The target is a polymerase nucleotidyl transferase domain-containing protein.

Target sequence: MSPTDAIRGKEGEVRRLIEAYGFIEPRLFGSAARGDDHEGSDLDLLATIPPALIGKISLFDIAELEDELQAMVGVPVDFHVCNNMPEHLRQSIEREMVTL

Starting minibinder sequence: SVEEFTKEYIENLAQKAIDAAKELDPGLSGVSSKEKKEEFTKAYIKLFKKMIAKDIKLFLREKKKMMQ

Computed backbone of the complex, before any changes:
């Protein structure tokens, strides 16, 4: 099952779960966003920590969220945080990303 | 440039490690046993290594796209 197939029809649930952890602006990027993903591809997700929660979301929270997302969609998930992402990397991702 | 991109990315990873260590230290000060503190620290280090691996994988993938 490709990441695109795995998330189809679950976009709202994915968004709500990410937002429940306090993140904002959940986004899809990578091969699934470009439409060239295949079986074995990871589902690449990205979100932002709002200013009020900076320093309050731990690696344990992110790992738990990633595990829950993976259980929900049924394919490997790589969850990324935007806040400290280098500007050039962020711009590259923004050219292909899809808002959830 | 690629050199600036790589340096900035590595510096961001280093800052993430520092920030994570600070969060761990306050949480561990109240832990009742040395054994539990050591297990928590091991779990944290494992997650930190996983995070770094994901960030490096993403960085290399995006660098390859830029060079094409």
């Amino acid at each position: 099952m490709s990441p695109t197939d795995a998330i189809r029809g679950k976009e709202g649930e994915v968004r709500r779960l990410i937002e429940a952890y306090g993140f904002i602006e959940p986004r899809l990027f990578g091969s699934a966003a470009r439409g060239d993903d295949h079986e074995g591809s990871d589902l690449d997700l990205l979100a932002t920590i709002p200013p009020a929660l900076i320093g309050k979301i731990s690696l344990f929270d992110i790992a738990e969220l990633e595990d829950e997302l993976q259980a929900m969609v049924g394919v490997p998930v790589d969850f990324h945080v935007c806040n400290n992402m280098p500007e050039h990397l962020r711009q590259s991702i923004e050219r292909e990303m899809v808002t959830l | 440039s690629v050199e600036e991109f790589t340096k900035e990315y590595i510096e961001n990873l280093a800052q993430k490690a520092i920030d994570a260590a600070k969060e761990l230290d306050p949480g561990l000060s109240g832990v009742s046993s040395k054994e539990k503190k050591e297990e928590f620290t091991k779990a944290y280090i494992k997650l930190f290594k996983k995070m770094i691996a994901k960030d490096i994988k993403l960085f290399l993938r995006e660098k390859k796209k830029m060079m094409q």

All structures and binding outcomes described here are computed predictions, not measurements.

Round 1 tests E62S, in the binder's second helix, and the prediction amounts to a setback. Binder Glu62 rests against target Leu89 and hydrogen-bonds to target Ser92, although it also sits near the negative charge of target Glu96. Serine removes that repulsion but is probably too short to keep the useful contacts. This is an inference, since the variant cannot be placed reliably on the target.

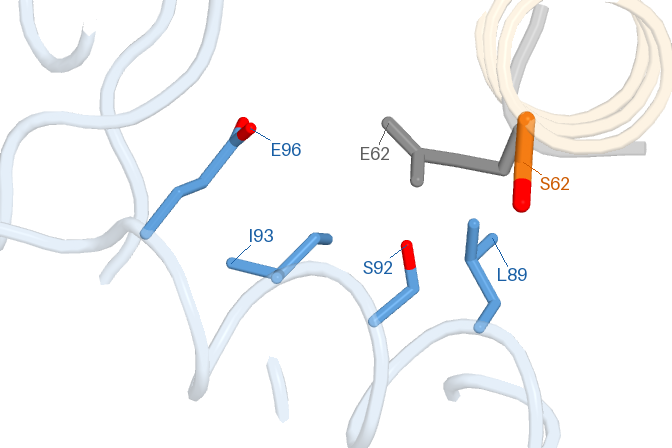
E62S beside target Leu89, Ser92, Ile93 and Glu96, with the old side chain in gray, the new one in orange and target residues in blue. Here and below, any dashes link polar atoms that lie close in one sampled model; only those that persist from model to model count as bonds in the text.

In round 2, predicted engagement of the target by the L58W variant wanes. Binder Leu58, also in the second helix, nestles among target Phe29, His80, Leu89 and Ile93, a largely hydrophobic cluster. No dependable bound arrangement emerges with tryptophan, whose rigid double ring plausibly needs more room than this site offers.

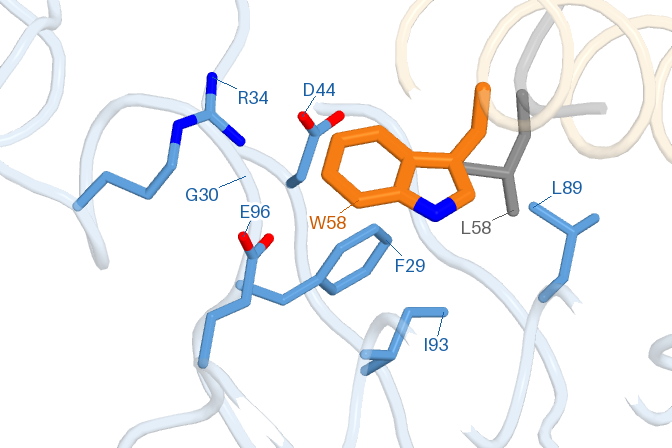
L58W with surrounding target residues, including Phe29, Leu89 and Ile93.

Round 3 examines binding of the F5Y variant, and the computed result is parity with the running best. In the binder's first helix, Phe5 lies against target Pro86 and His88. Tyrosine keeps only the His88 contact, and binder Met66 loses its own contact with that histidine. These losses seem to cost little, but a tie is not carried forward, so the starting design remains the running best.

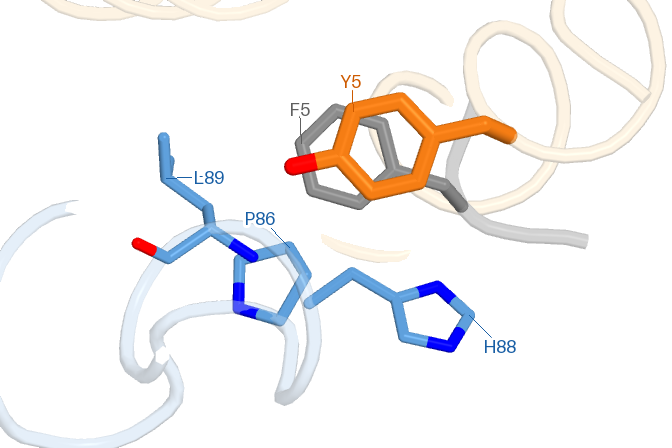
F5Y near target Pro86, His88 and Leu89.

The summary for round 4, L58M, is a predicted setback. Methionine is hydrophobic and close to leucine in size, yet leucine's seat against target Phe29, His80, Leu89 and Ile93 gives way to an uncertain placement of the binder. Shape may matter here, because methionine is unbranched and more flexible.

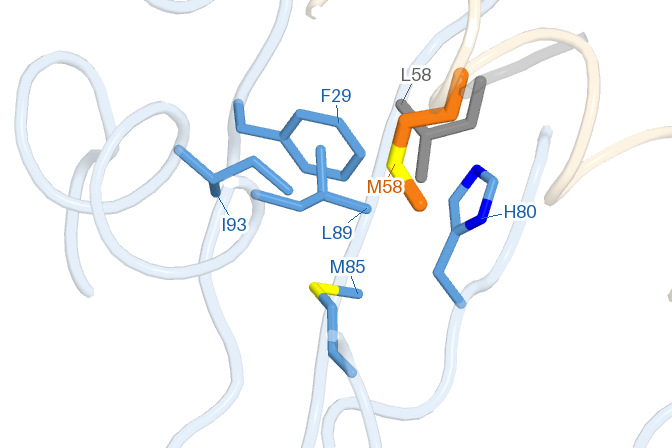
L58M among target Phe29, His80, Met85, Leu89 and Ile93.

With E8N in round 5, modelled engagement of the target persists essentially unchanged. Neither glutamate nor asparagine makes a lasting target contact from this first-helix position, which fits the neutral result. Binder Met66 again parts from target His88 without an evident penalty. Glu8 stays.

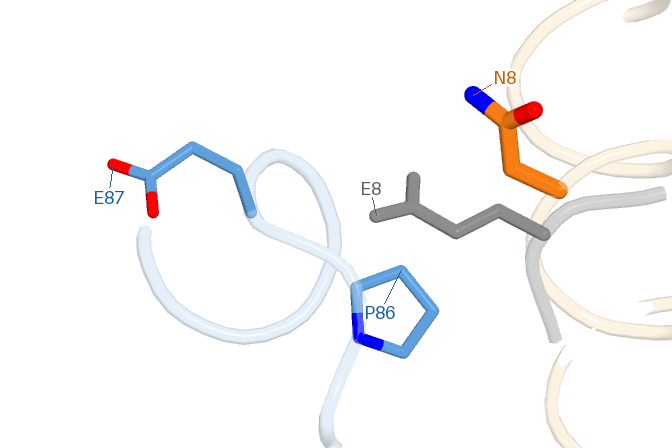
E8N shown with target Pro86 and Glu87.

Round 6 looks at binding of the L58S variant and predicts a loss relative to the running best. Its position on the target is unresolved. A small polar serine would presumably leave empty much of the space that leucine fills between target Phe29, His80, Leu89 and Ile93.

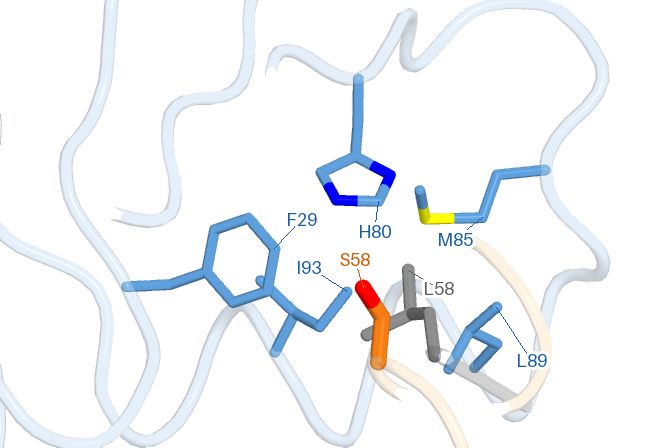
L58S laid onto the earlier design's pose, among target Phe29, His80, Met85, Leu89 and Ile93.

For Y9F in round 7, the summary is a large predicted improvement. Binder Tyr9, in the first helix, leans on target Pro86, whereas phenylalanine only grazes it. The gains appear nearby: binder Glu8 hydrogen-bonds to the backbone of target His88, binder Asn12 meets target Pro86, and binder Lys16 hydrogen-bonds to the backbone of target Asn84. Removing the hydroxyl may let the helix settle more favorably along this stretch, so a substitution's neighbors deserve as much attention as the changed residue. Y9F joins the running best.

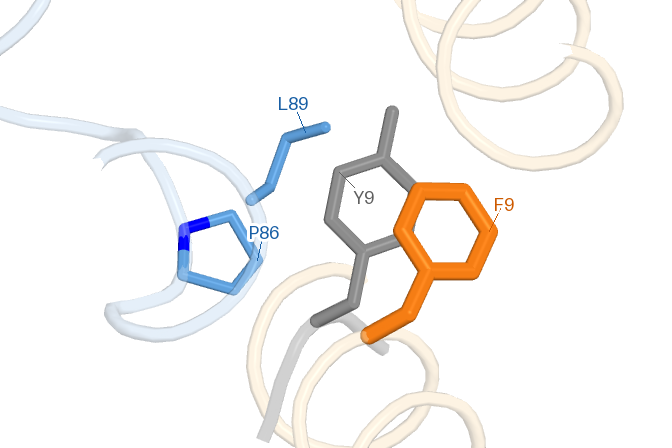
Y9F beside target Pro86 and Leu89.

In round 8, predicted engagement by the A43I variant holds about level. Binder Ala43, in the second helix, touches target Phe60, and isoleucine does the same. The extra hydrophobic bulk finds no new partner, and alanine is retained.

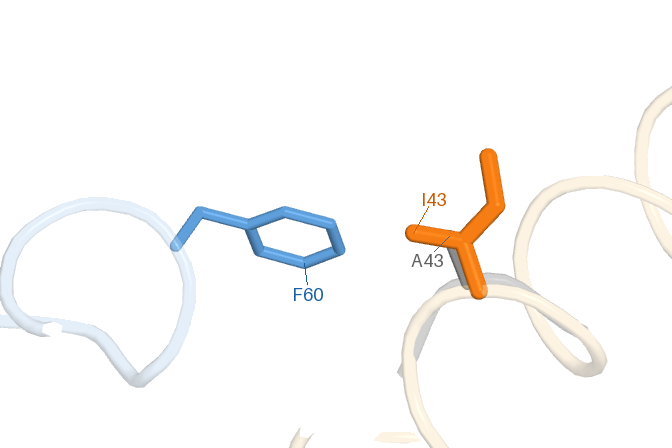
A43I next to target Phe60.

Binding of the L58K variant is examined in round 9, and the result is a large predicted loss relative to the running best. There is no trustworthy model of the bound variant. In leucine's place, lysine would bring a charge toward target Phe29, Leu89 and Ile93, which would probably do little to repay the cost of stripping away its water.

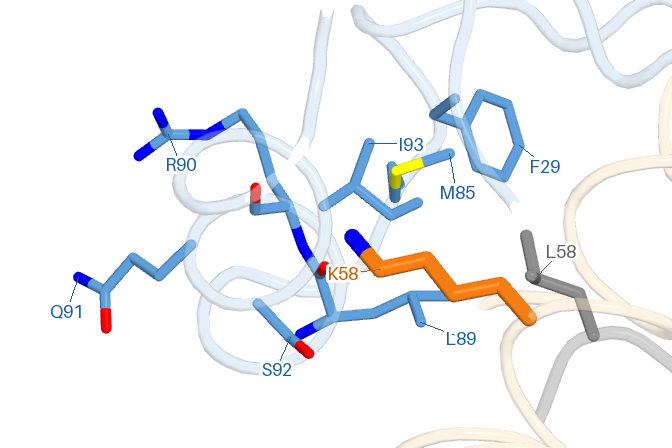
L58K laid onto the earlier design's pose, with target residues including Phe29, Met85, Leu89 and Ile93.

Round 10, L58H, sums up as a large predicted setback. Again the binder's placement is too uncertain to read contacts from. Histidine offers a flat, polar ring, likely a poor replacement for leucine's branched hydrocarbon against target Phe29, His80, Leu89 and Ile93.

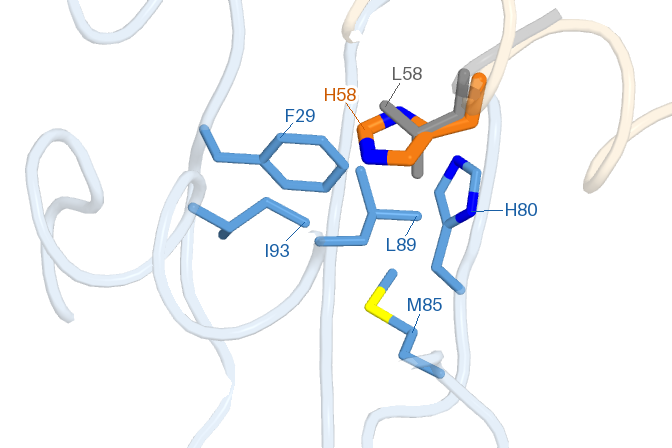
L58H among target Phe29, His80, Met85, Leu89 and Ile93.

Round 11 returns to L58M, now on the design carrying Y9F, and modelled engagement wanes sharply. This time the contacts can be read. Methionine keeps target Phe29, His80 and Leu89 but trades Ile93 for Met85, while binder Lys16 loses both its hydrogen bond and its packing with target Asn84. A different fit at position 58 may shift the binder enough to disturb the other helix. Leu58 stays.

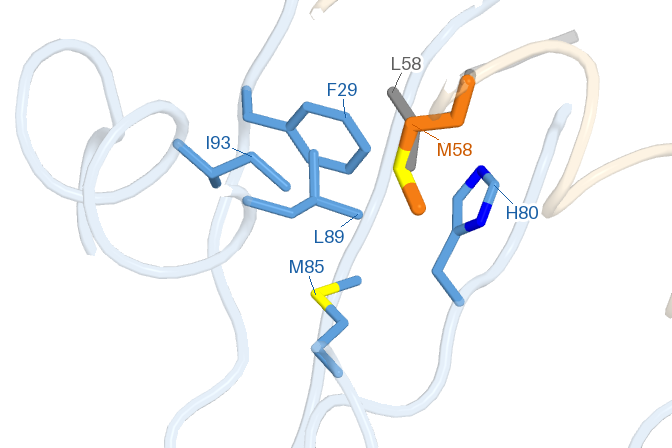
L58M in the Y9F background, with target Phe29, His80, Met85, Leu89 and Ile93.

Round 12 examines binding of the L47V variant and finds predicted parity with the running best. Like leucine, the shorter valine reaches target Leu59, Phe60 and Ala63 from the second helix, suggesting some latitude in size. Binder Lys50 also gains a salt bridge to target Asp67, but there is no net advantage and Leu47 is kept.

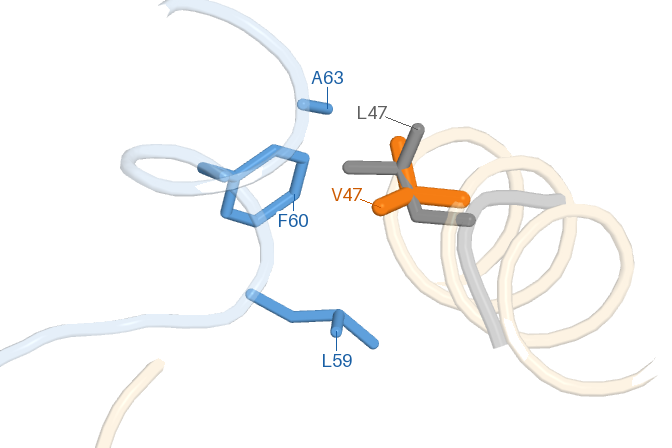
L47V facing target Leu59, Phe60 and Ala63.

The summary for E8L, in round 13, is a large setback in predicted binding. In the running best, binder Glu8 lies against target Pro86 and hydrogen-bonds to the backbone of target His88. Leucine's side chain cannot form that bond and merely brushes both residues, and binder Lys16 loses its hold on target Asn84. The neutral E8N result came before Y9F, when Glu8 had no lasting contact to lose. The replacements differ too, but the comparison suggests that a position's importance depends on the design around it.

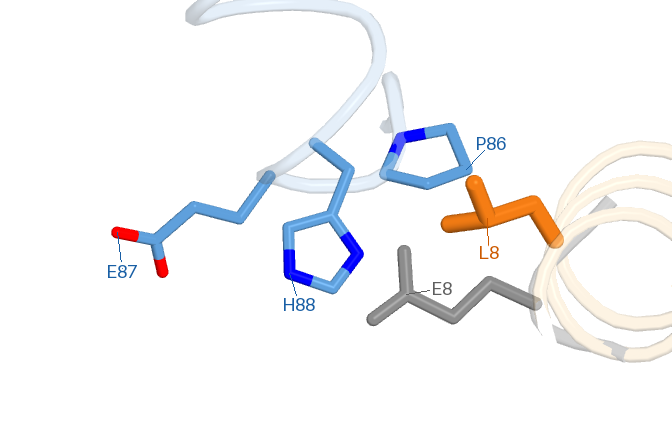
E8L alongside target Pro86, Glu87 and His88.

In round 14, computed engagement of the target by the G27I variant intensifies. Binder Gly27, in the first helix, has no stable target contact, while isoleucine reaches target Phe60. Binder Glu23 now meets target Ser58 and hydrogen-bonds to the backbone of target Leu59, and binder Phe9 settles against target Pro86. Covering more of the Phe60 ring plausibly buries hydrophobic surface and steadies this end of the helix. The running best now carries Y9F/G27I.

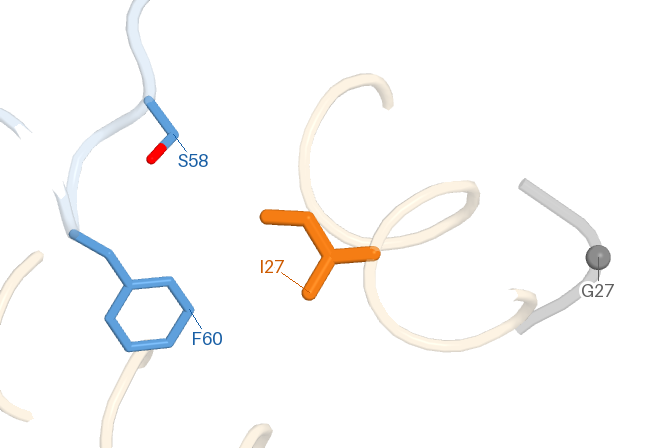
G27I near target Ser58 and Phe60, with the old binder laid onto the new pose.

Round 15 considers binding of the A43W variant, and the prediction is a loss relative to the running best. Tryptophan contacts target Phe60, as alanine does, but binder Phe9 slips away from target Pro86. Since isoleucine was tolerated, albeit before G27I, this position may accept moderate bulk yet be crowded by a large ring system.

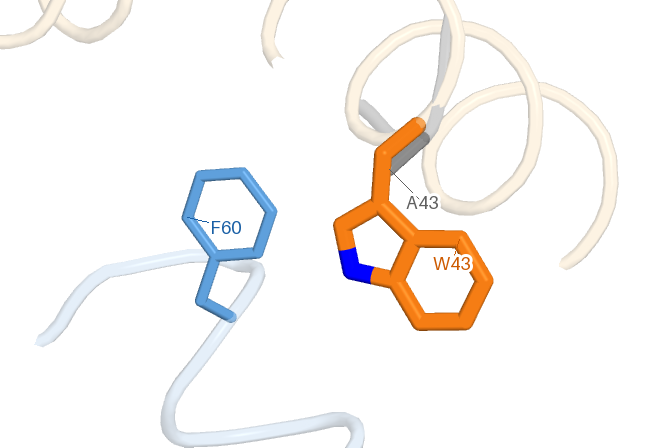
A43W next to target Phe60.

Y44W, in round 16, amounts to a large predicted setback. Binder Tyr44, in the second helix, sits against target Leu59 and Phe60, and tryptophan keeps the same partners. The contacts therefore do not explain the drop, though the broader ring might fit less comfortably. Tyr44 stays.

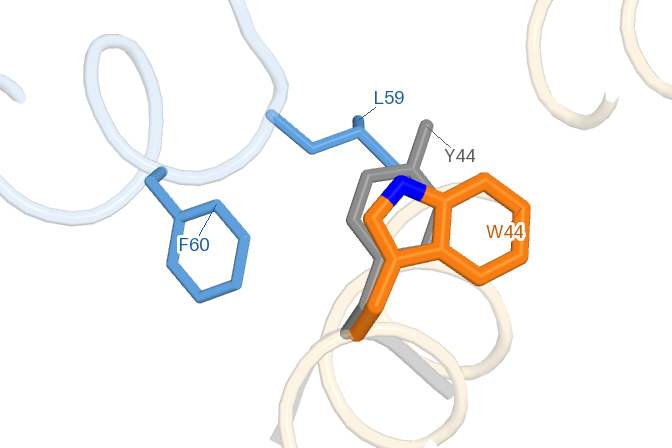
Y44W beside target Leu59 and Phe60.

With P26K in round 17, predicted engagement intensifies. Binder Pro26, in the first helix, makes no persistent target contact, and lysine only skims target Gly55, so the contacts offer little explanation. Replacing proline restores a backbone amide hydrogen and may ease the local geometry beside binder Ile27. Binder Phe9 loses its packing with target Pro86 here too, which cautions against blaming that loss alone for the A43W result. P26K is carried forward.

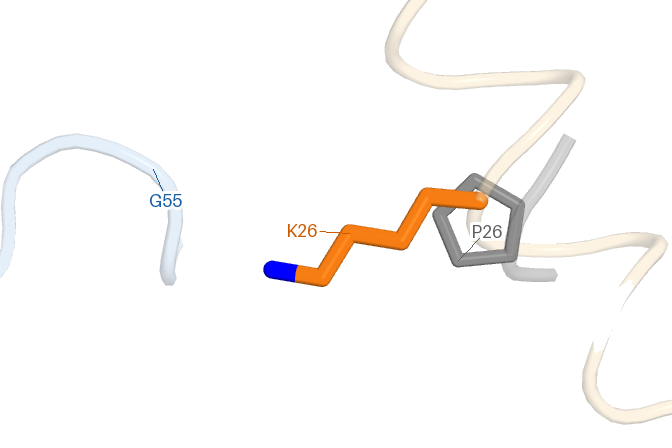
P26K near target Gly55.

The best design overall is Y9F/P26K/G27I. It is predicted to bind far better than the starting design, and its interface is modelled with confidence.

Final sequence: SVEEFTKEFIENLAQKAIDAAKELDKILSGVSSKEKKEEFTKAYIKLFKKMIAKDIKLFLREKKKMMQ

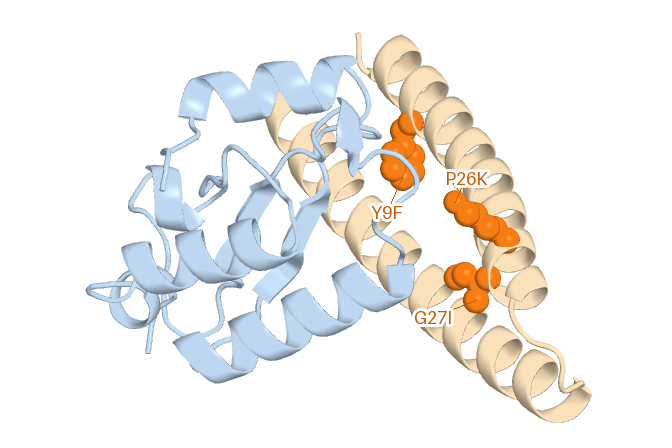
The whole final complex, with the target in pale blue, the binder in pale orange and the side chains that differ from the start as orange spheres.

The predictions favor a binder that covers two hydrophobic areas of this target with closely fitted side chains. At target Phe29, His80 and Leu89, they favor leucine at binder position 58, where tryptophan, methionine, serine, lysine and histidine all fare worse. Around target Leu59 and Phe60, they favor isoleucine over glycine at binder position 27, tyrosine over tryptophan at 44, and small to medium aliphatic residues at 43 and 47. Binder Met51 adds to this patch.

Along target Asn84 to His88, the favored arrangement has phenylalanine at binder position 9 and a hydrogen-bonding glutamate at 8, accompanied by polar Asn12 and Lys16 and an aromatic ring at 5. Elsewhere on the binder, glutamate is preferred to serine at 62, and lysine to proline at 26. The modelled interface also pairs binder Lys50 and Lys54 with target Glu66, binder Lys57 with target Asp42 and Asp78, binder Arg61 with target Asp44, and binder Lys65 with target Glu96. Positive charge suits these acidic partners, although no round tests how much each pair contributes.

On these predictions, the changes to avoid in the binder are replacing Leu58, putting tryptophan at 43 or 44, and giving up the hydrogen bonds made by Glu8 and Glu62.